Editing an antibody against the iron-only hydrogenase system regulator

The binder, an antibody Fv, covers a patch of helix, loop and strand on the bacterial iron-only hydrogenase system regulator, where charged and nonpolar side chains lie close together. Structures and binding effects here are computed estimates, and none has been tested by experiment.

Target: MPLEKHVIFGVHITDRIHHVDPVQHLFTEFGCSIRTRLGLHEAQKDFCSPNGLIVLEMVGDDDTHKEFIDKLNAIEGVEAQQMVFDHP

Starting binder: VH: QVQLLQSGAELVRPGSSVKISCKASGYTFTSYHTHWVKQRPGQGLEWIGQIYPASGRTHYNGNFRDKATLTADKSSSTAYMHLSSLTSEDSAVYFCARRSEESPAFAYWGQGTLVTVSA VL: DIQMTQSPASLSVSVGETVTITCRASENIYNYLIWYQQKQGKSPQLLVYAADNLADGVPSRFSGSGSGTQYSLKINSLQSEDFGSYYCQHAYIGPRTFGAGTKLEIK

Computed backbone of the complex, before any changes:
Amino acid sequence: MPLEKHVIFGVHITDRIHHVDPVQHLFTEFGCSIRTRLGLHEAQKDFCSPNGLIVLEMVGDDDTHKEFIDKLNAIEGVEAQQMVFDHP
Amino acid sequence: QVQLLQSGAELVRPGSSVKISCKASGYTFTSYHTHWVKQRPGQGLEWIGQIYPASGRTHYNGNFRDKATLTADKSSSTAYMHLSSLTSEDSAVYFCARRSEESPAFAYWGQGTLVTVSA
Amino acid sequence: DIQMTQSPASLSVSVGETVTITCRASENIYNYLIWYQQKQGKSPQLLVYAADNLADGVPSRFSGSGSGTQYSLKINSLQSEDFGSYYCQHAYIGPRTFGAGTKLEIK
Repeated sequence: MPLEKHVIFGVHITDRIHHVDPVQHLFTEFGCSIRTRLGLHEAQKDFCSPNGLIVLEMVGDDDTHKEFIDKLNAIEGVEAQQMVFDHP
Repeated sequence: QVQLLQSGAELVRPGSSVKISCKASGYTFTSYHTHWVKQRPGQGLEWIGQIYPASGRTHYNGNFRDKATLTADKSSSTAYMHLSSLTSEDSAVYFCARRSEESPAFAYWGQGTLVTVSA
Repeated sequence: DIQMTQSPASLSVSVGETVTITCRASENIYNYLIWYQQKQGKSPQLLVYAADNLADGVPSRFSGSGSGTQYSLKINSLQSEDFGSYYCQHAYIGPRTFGAGTKLEIK
């Protein structure tokens, strides 16, 4: 089987209360492209932390990944970046 | 408190370019997106795009992807918008804006920069 | 992209009247709906966020309502300072878009 590249999304939510619902709606929309989801919290826990970090292992094509990350980054307080590891 | 101070009016010729500045004060510039909005005379508002100064990451309204380029200088707390290949359709007031502390709504606006493209 | 359809485009009304401006989103925006007021020659000013929350300093004669794809701004007992233009905006996902605006003029 040909080796596939590994794509990891880091999703940092720097803005608090009003952005969680849009992120969850996007995760549902792109759910077929998410293999693994890990949620991390900041140390503060006033209301499940005003900051959060989510790590996603992605599958699917590059065009879907671009659409997803662009939509994530269009949510104020959300910064999403990807790491791509090519296989020889 | 939070202030966004834009550069002054520009009178430019078709086919040229212009760079508008938006100097932020009263908040941590790198912690918030800076947004840009266009308003042609007597017309409505159109979102151009956003930049996150900490990373320099940008996102654009598709209508402006080949027109506007957003940059930010963290050391001077200043956001910039470069408009290229100017036509009469680019004559407008351009605003920078920042969201409120508690919602995505734009609570803070620059005073606007008038760009007039004239032959 | 999510499109915002705002109506009416203009209104000519008298002080003391009640007006309603509507905004329809092309898809559910989950109450991420914002209203701005703009006086001629000035920057827009925030009136309402999250569909029905008044921004600080906004008079109680203003109210926002709606859900899903249908939203409204209501101004009770219109005052002379309320004339100007009003815009809705969504802040859900994707590019932010504004309604085309409503110009509110003195009759």

Numbering runs sequentially along each chain, without an antibody numbering scheme. Residues not assigned to the heavy or light chain are the target's. Each variant is built on and compared with the reference, the best design so far.

1. Light-chain Y32F/A91G edits a CDR-L1 tyrosine resting on target P22 and a CDR-L3 alanine with no lasting contact. Predicted binding is judged equivalent, so the reference stays. The phenylalanine lies against D21 and P22, suggesting that the hydroxyl is dispensable.

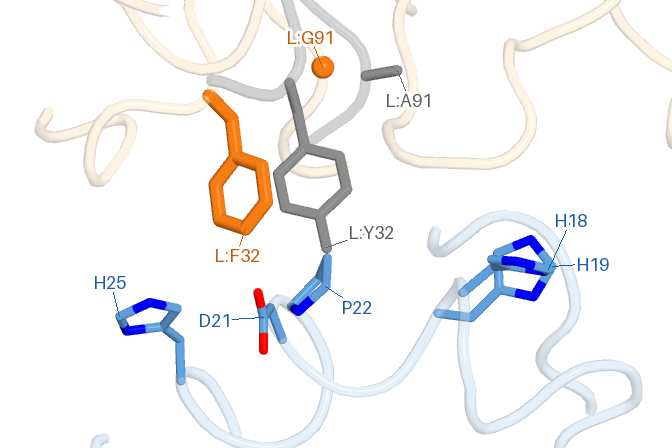
Light-chain Y32F/A91G near target D21, P22 and H25, with old side chains gray, new ones orange and target residues blue. In every panel, a dashed line is a polar contact in that particular model; the text counts only contacts that most of the models share.

2. Heavy-chain Q50E/R57A changes CDR-H2, where the glutamine hydrogen-bonds to the target N73 backbone and the arginine grazes N73, A80 and Q81. Modelled with the target, this variant seems a weaker binder and is dropped. Its placement is uncertain, but glutamate cannot donate a hydrogen bond as glutamine does, which may matter.

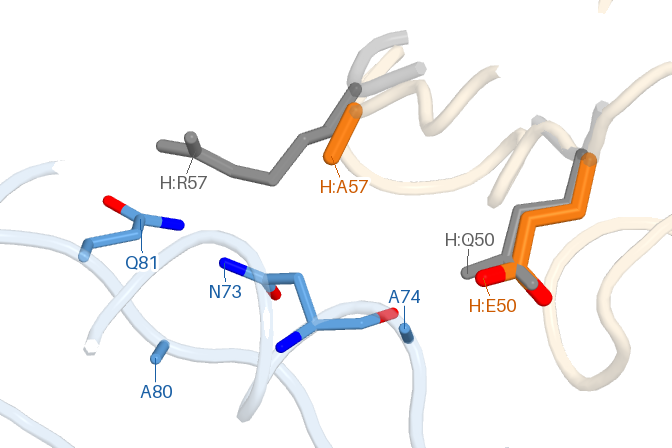
Heavy-chain Q50E/R57A overlaid on the reference pose, near target N73, A74, A80 and Q81.

3. Heavy-chain H59R with light-chain Y92V replaces a CDR-H2 histidine against target N73 and a CDR-L3 tyrosine that covers P22 and H25, hydrogen-bonding to the latter. The predicted interaction matches that of the reference, which stays. Valine keeps only P22, while arginine bonds to the A74 backbone, so gains and losses may cancel.

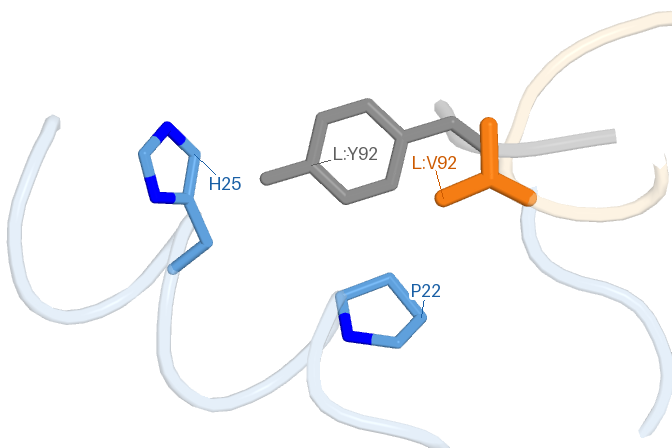
Light-chain Y92V beside target P22 and H25.

4. Light-chain Y32H/I93E alters the ring on target P22 and a CDR-L3 isoleucine against L26 and I75. The pair is predicted to be unfavorable for binding and is discarded. No reliable pose emerges, though a carboxylate would plausibly sit poorly among these nonpolar neighbours.

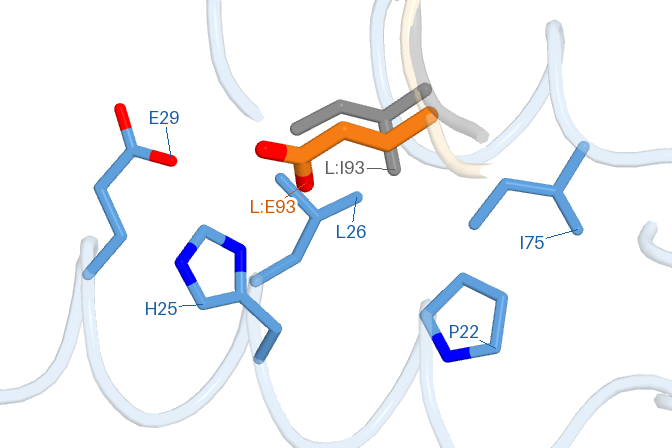
Light-chain I93E near target L26, E29 and I75.

5. Light-chain Y30R/G94D replaces a CDR-L1 tyrosine on target H25 and a CDR-L3 glycine that brushes A74. If we introduce both, we see looser predicted binding and keep the reference. The variant cannot be placed with confidence, leaving the cause open.

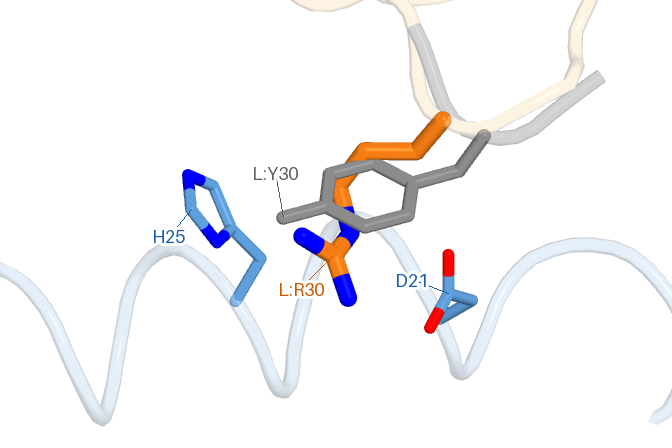
Light-chain Y30R near target D21 and H25.

6. Heavy-chain P104Y with light-chain Y30G changes a CDR-H3 proline without lasting contact and the tyrosine on target H25. With these edits, the antibody becomes a tighter binder in the model, and the new reference. The glycine gives up H25, but the new tyrosine reaches H18 and E76. Heavy-chain Q50 now bonds to the A74 backbone and heavy-chain H59 to D70. The added ring probably fills unused space, though neither edit is tested alone.

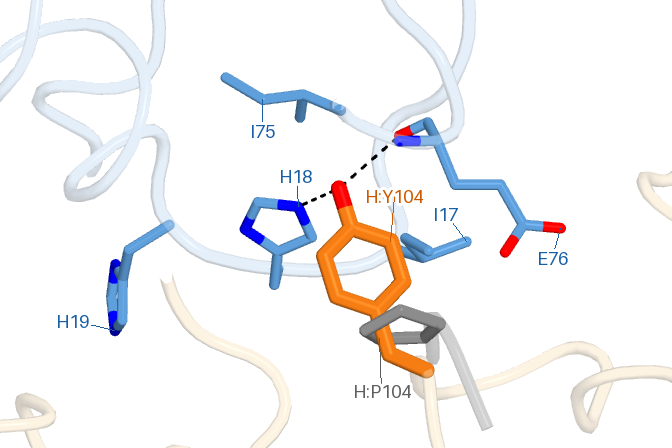
Heavy-chain P104Y near target I17, H18, I75 and E76.

7. Heavy-chain Q50L/H59F/R99L replaces those hydrogen-bonding partners of A74 and D70, along with the CDR-H3 arginine that forms salt bridges with target D15 and E76. Computed binding is judged worse, and the edits are dropped. There is no dependable pose, but nonpolar side chains would presumably leave these polar groups unpartnered.

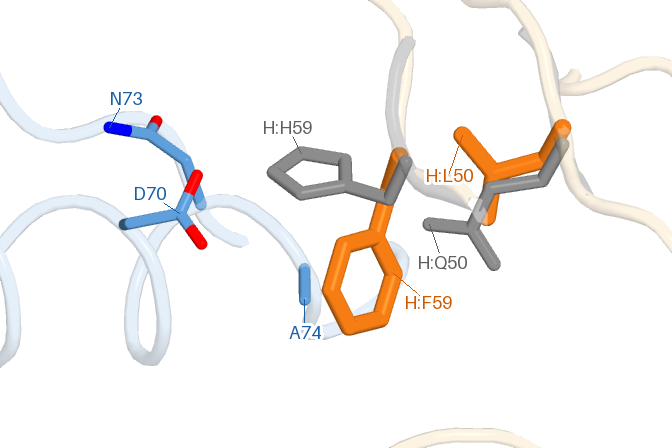
Heavy-chain Q50L/H59F overlaid on the reference pose, near target D70, N73 and A74.

8. Heavy-chain H33Y/Y104P edits a CDR-H1 histidine that touches target E76 and shares a backbone hydrogen bond with it, plus the ring on H18 and E76. The modelled variant seems a far weaker binder, so the reference stands. Its pose is unresolved. Restoring proline removes the recently gained packing, a plausible cause, but the edits cannot be separated.

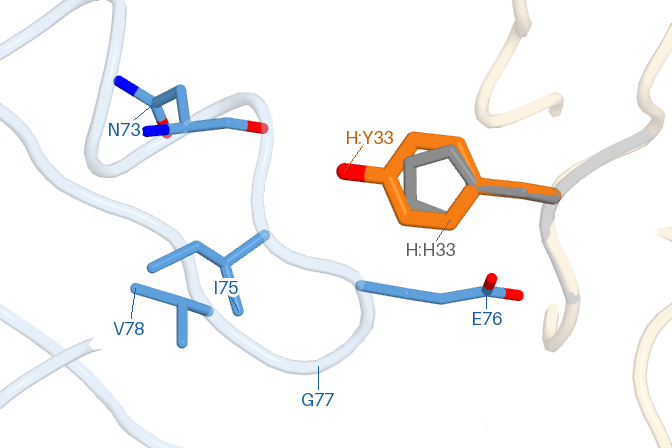
Heavy-chain H33Y overlaid on the reference pose, near target I75, E76 and G77.

9. Light-chain Y32I/Y92L replaces the tyrosines around target P22, the first also touching H18 and D21, the second touching D21 and bonding to H25. The predicted interaction is stronger, making this the reference. Isoleucine meets V20 and P22, leucine meets P22 and H25, and heavy-chain Y104 gains V20 and I75. Smaller aliphatic groups may let the surfaces nest more closely, offsetting the lost hydrogen bond.

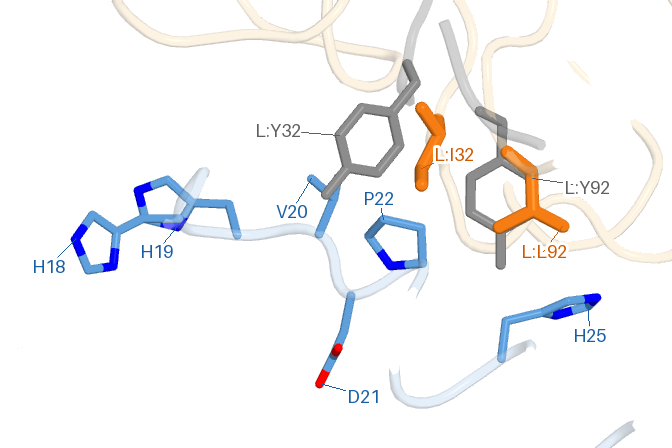
Light-chain Y32I/Y92L around target V20, P22 and H25.

10. Heavy-chain H33Y with light-chain I93L/G94A edits the histidine on target E76, the isoleucine now on H25 and L26, and a glycine without steady contact. The combination is predicted to be highly favorable and becomes the reference. Tyrosine stays on E76, leucine turns to K71, A74 and I75, and alanine makes a backbone-to-backbone hydrogen bond with A74. Heavy-chain R57 and H59 bond to the N73 backbone, the arginine also to that of V78, while heavy-chain Q50 loses its bond. Better seating along this stretch may explain the gain. Heavy-chain H33Y is evidently acceptable here, which points toward the proline in variant 8.

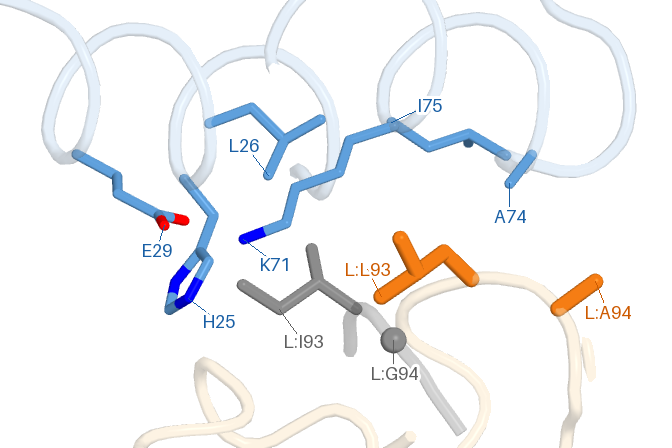
Light-chain I93L/G94A near target L26, K71, A74 and I75.

11. Heavy-chain R99Y with light-chain G30S/A50V changes the arginine bridging target D15 and E76, a glycine skimming V20 and H25, and a CDR-L2 alanine skimming H19 and V20. If we introduce these, we see much looser predicted binding and retain the reference. Tyrosine touches I17 and E76, serine bonds to H25, and valine meets V20. These contacts apparently cannot repay the lost salt bridges.

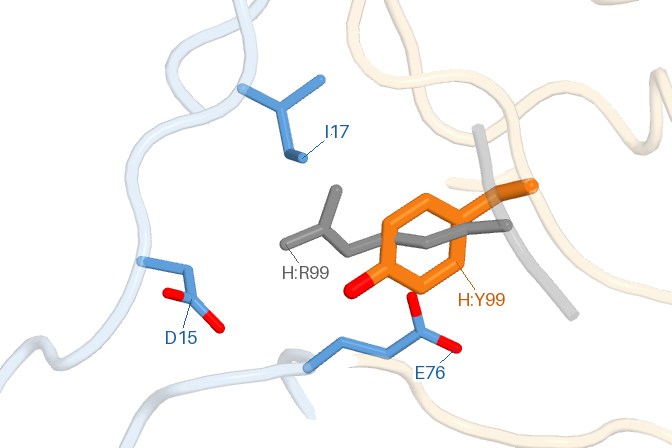
Heavy-chain R99Y near target D15, I17 and E76.

12. Heavy-chain R57N with light-chain Y49F edits the arginine bonded to target N73 and V78 and a framework tyrosine on H19. In the model, the antibody becomes neither a tighter nor a weaker binder, and the reference stays. Phenylalanine keeps H19, while asparagine makes no lasting contact, so the arginine's bonds may contribute little.

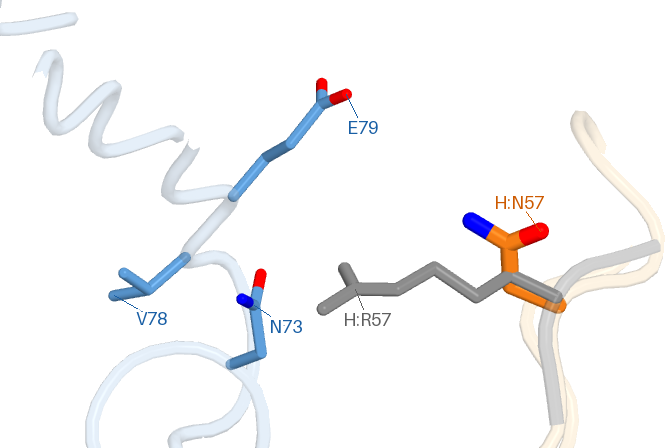
Heavy-chain R57N near target N73, V78 and E79.

13. Heavy-chain T34I/R57Q with light-chain I32V changes a non-contacting CDR-H1 threonine, the same arginine, and the isoleucine on target V20 and P22. Computed binding is judged equivalent, so nothing carries forward. The new isoleucine makes no contact, glutamine only grazes N73, and valine keeps V20 alone. Again the arginine looks replaceable.

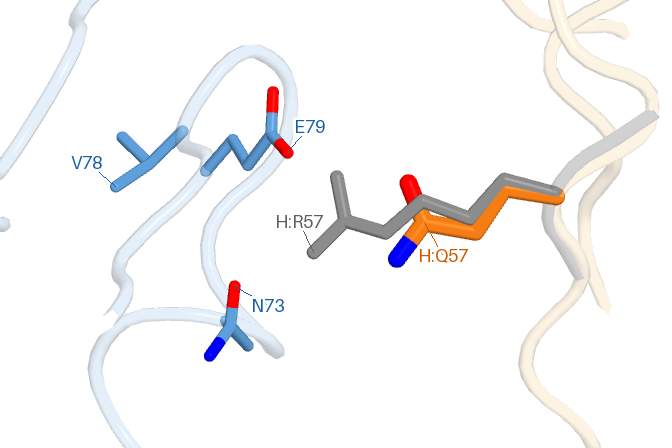
Heavy-chain R57Q near target N73, V78 and E79.

14. Light-chain N31E/Y49R replaces a CDR-L1 asparagine that brushes target V20 and the ring on H19. Modelled in complex, the variant seems a weaker binder and is set aside. Neither new residue holds a contact. Losing H19 packing may contribute, but that contact also vanishes in variant 13 without evident cost, so the added charges may matter too.

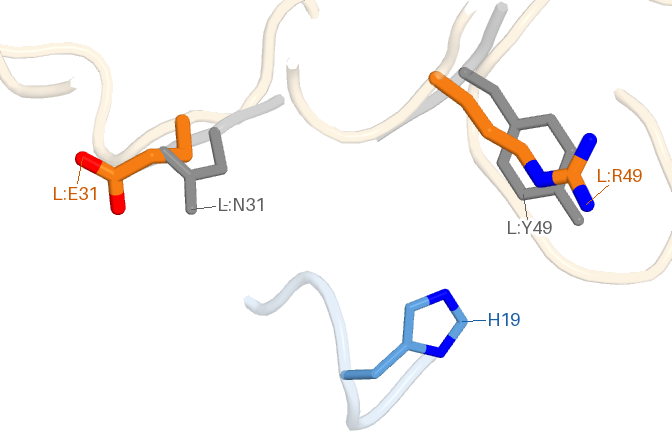
Light-chain N31E/Y49R near target H19.

15. Heavy-chain H59M with light-chain G30T edits the histidine that bonds to the target N73 backbone and touches A74, and the glycine near V20 and H25. The predicted interaction is weaker than that of the reference, which stays. Methionine makes only glancing contact, and threonine settles on H25 while light-chain N28 loses its hydrogen bond there. Either lost bond could be responsible.

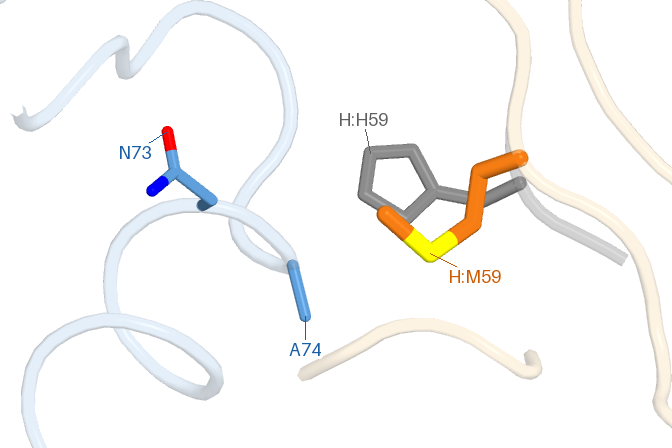
Heavy-chain H59M beside target N73 and A74.

16. Heavy-chain R99N with light-chain Y49D/A94G alters the salt bridges to target D15 and E76, the ring on H19, and the alanine bonded to A74. The set is predicted to be strongly unfavorable and is discarded. Asparagine hydrogen-bonds to E76 but leaves D15, the other new residues lose contact, and the pose shifts. The missing positive charge is a likely contributor, as in variant 11.

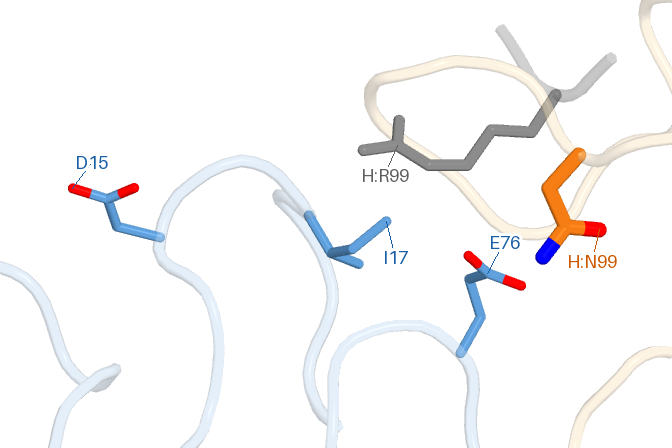
Heavy-chain R99N near target D15, I17 and E76.

17. Light-chain A50N/L92R changes the alanine near target H19 and V20 and the leucine on P22 and H25. If we introduce both, we see far looser predicted binding and keep the reference. Asparagine meets V20, and arginine abandons P22 and H25 for a salt bridge with E29. Hydrogen bonds to N73 and H25 also disappear. The new ion pair seems poor compensation for the lost fit.

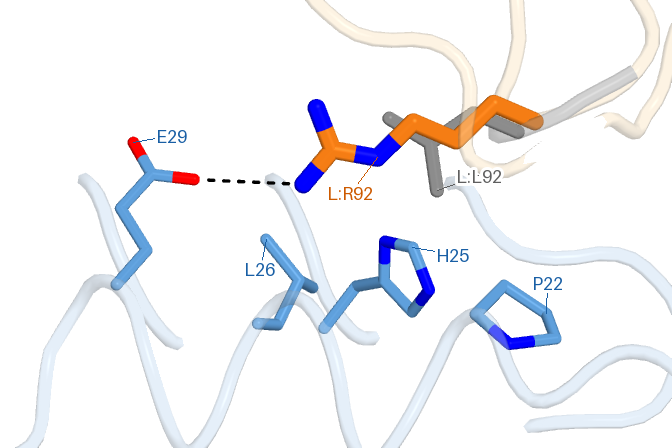
Light-chain L92R near target P22, H25 and E29.

The best design is variant 10, carrying heavy-chain H33Y/P104Y and light-chain Y30G/Y32I/Y92L/I93L/G94A. Its interface is modelled with confidence, and its predicted binding is far better than that of the start.

Final binder: VH: QVQLLQSGAELVRPGSSVKISCKASGYTFTSYYTHWVKQRPGQGLEWIGQIYPASGRTHYNGNFRDKATLTADKSSSTAYMHLSSLTSEDSAVYFCARRSEESYAFAYWGQGTLVTVSA VL: DIQMTQSPASLSVSVGETVTITCRASENIGNILIWYQQKQGKSPQLLVYAADNLADGVPSRFSGSGSGTQYSLKINSLQSEDFGSYYCQHALLAPRTFGAGTKLEIK

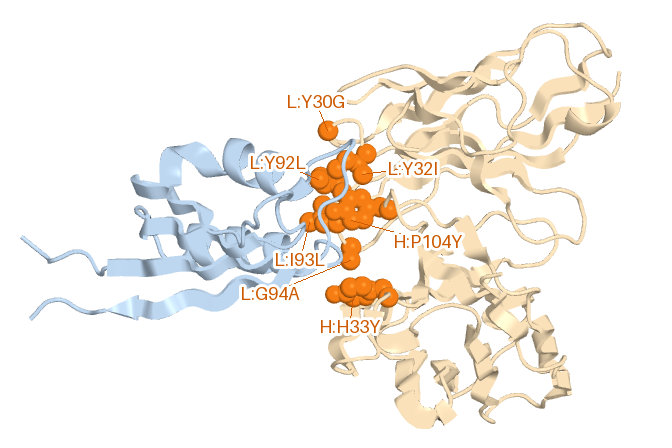
The final complex, with the target pale blue, the binder pale orange and side chains that differ from the start as orange spheres.

The predictions favor a positive charge at heavy-chain 99, facing target D15 and E76, with heavy-chain Y33 and H35 and light-chain R96 also gathered around E76. They favor an aromatic ring at heavy-chain 104 across I17, V20, P22 and E76, and aliphatic side chains at light-chain 32 and 92 around V20, P22 and H25. Along the helix bearing A74, they favor leucine and alanine at light-chain 93 and 94 and a hydrogen-bond donor at heavy-chain 59. Heavy-chain 57 tolerates shorter polar residues, and light-chain 49 accepts either tyrosine or phenylalanine.

Although these preferences come from combined edits, the models argue against neutralizing heavy-chain 99, restoring proline at heavy-chain 104, or placing charges at light-chain 49, 92, 93 or 94.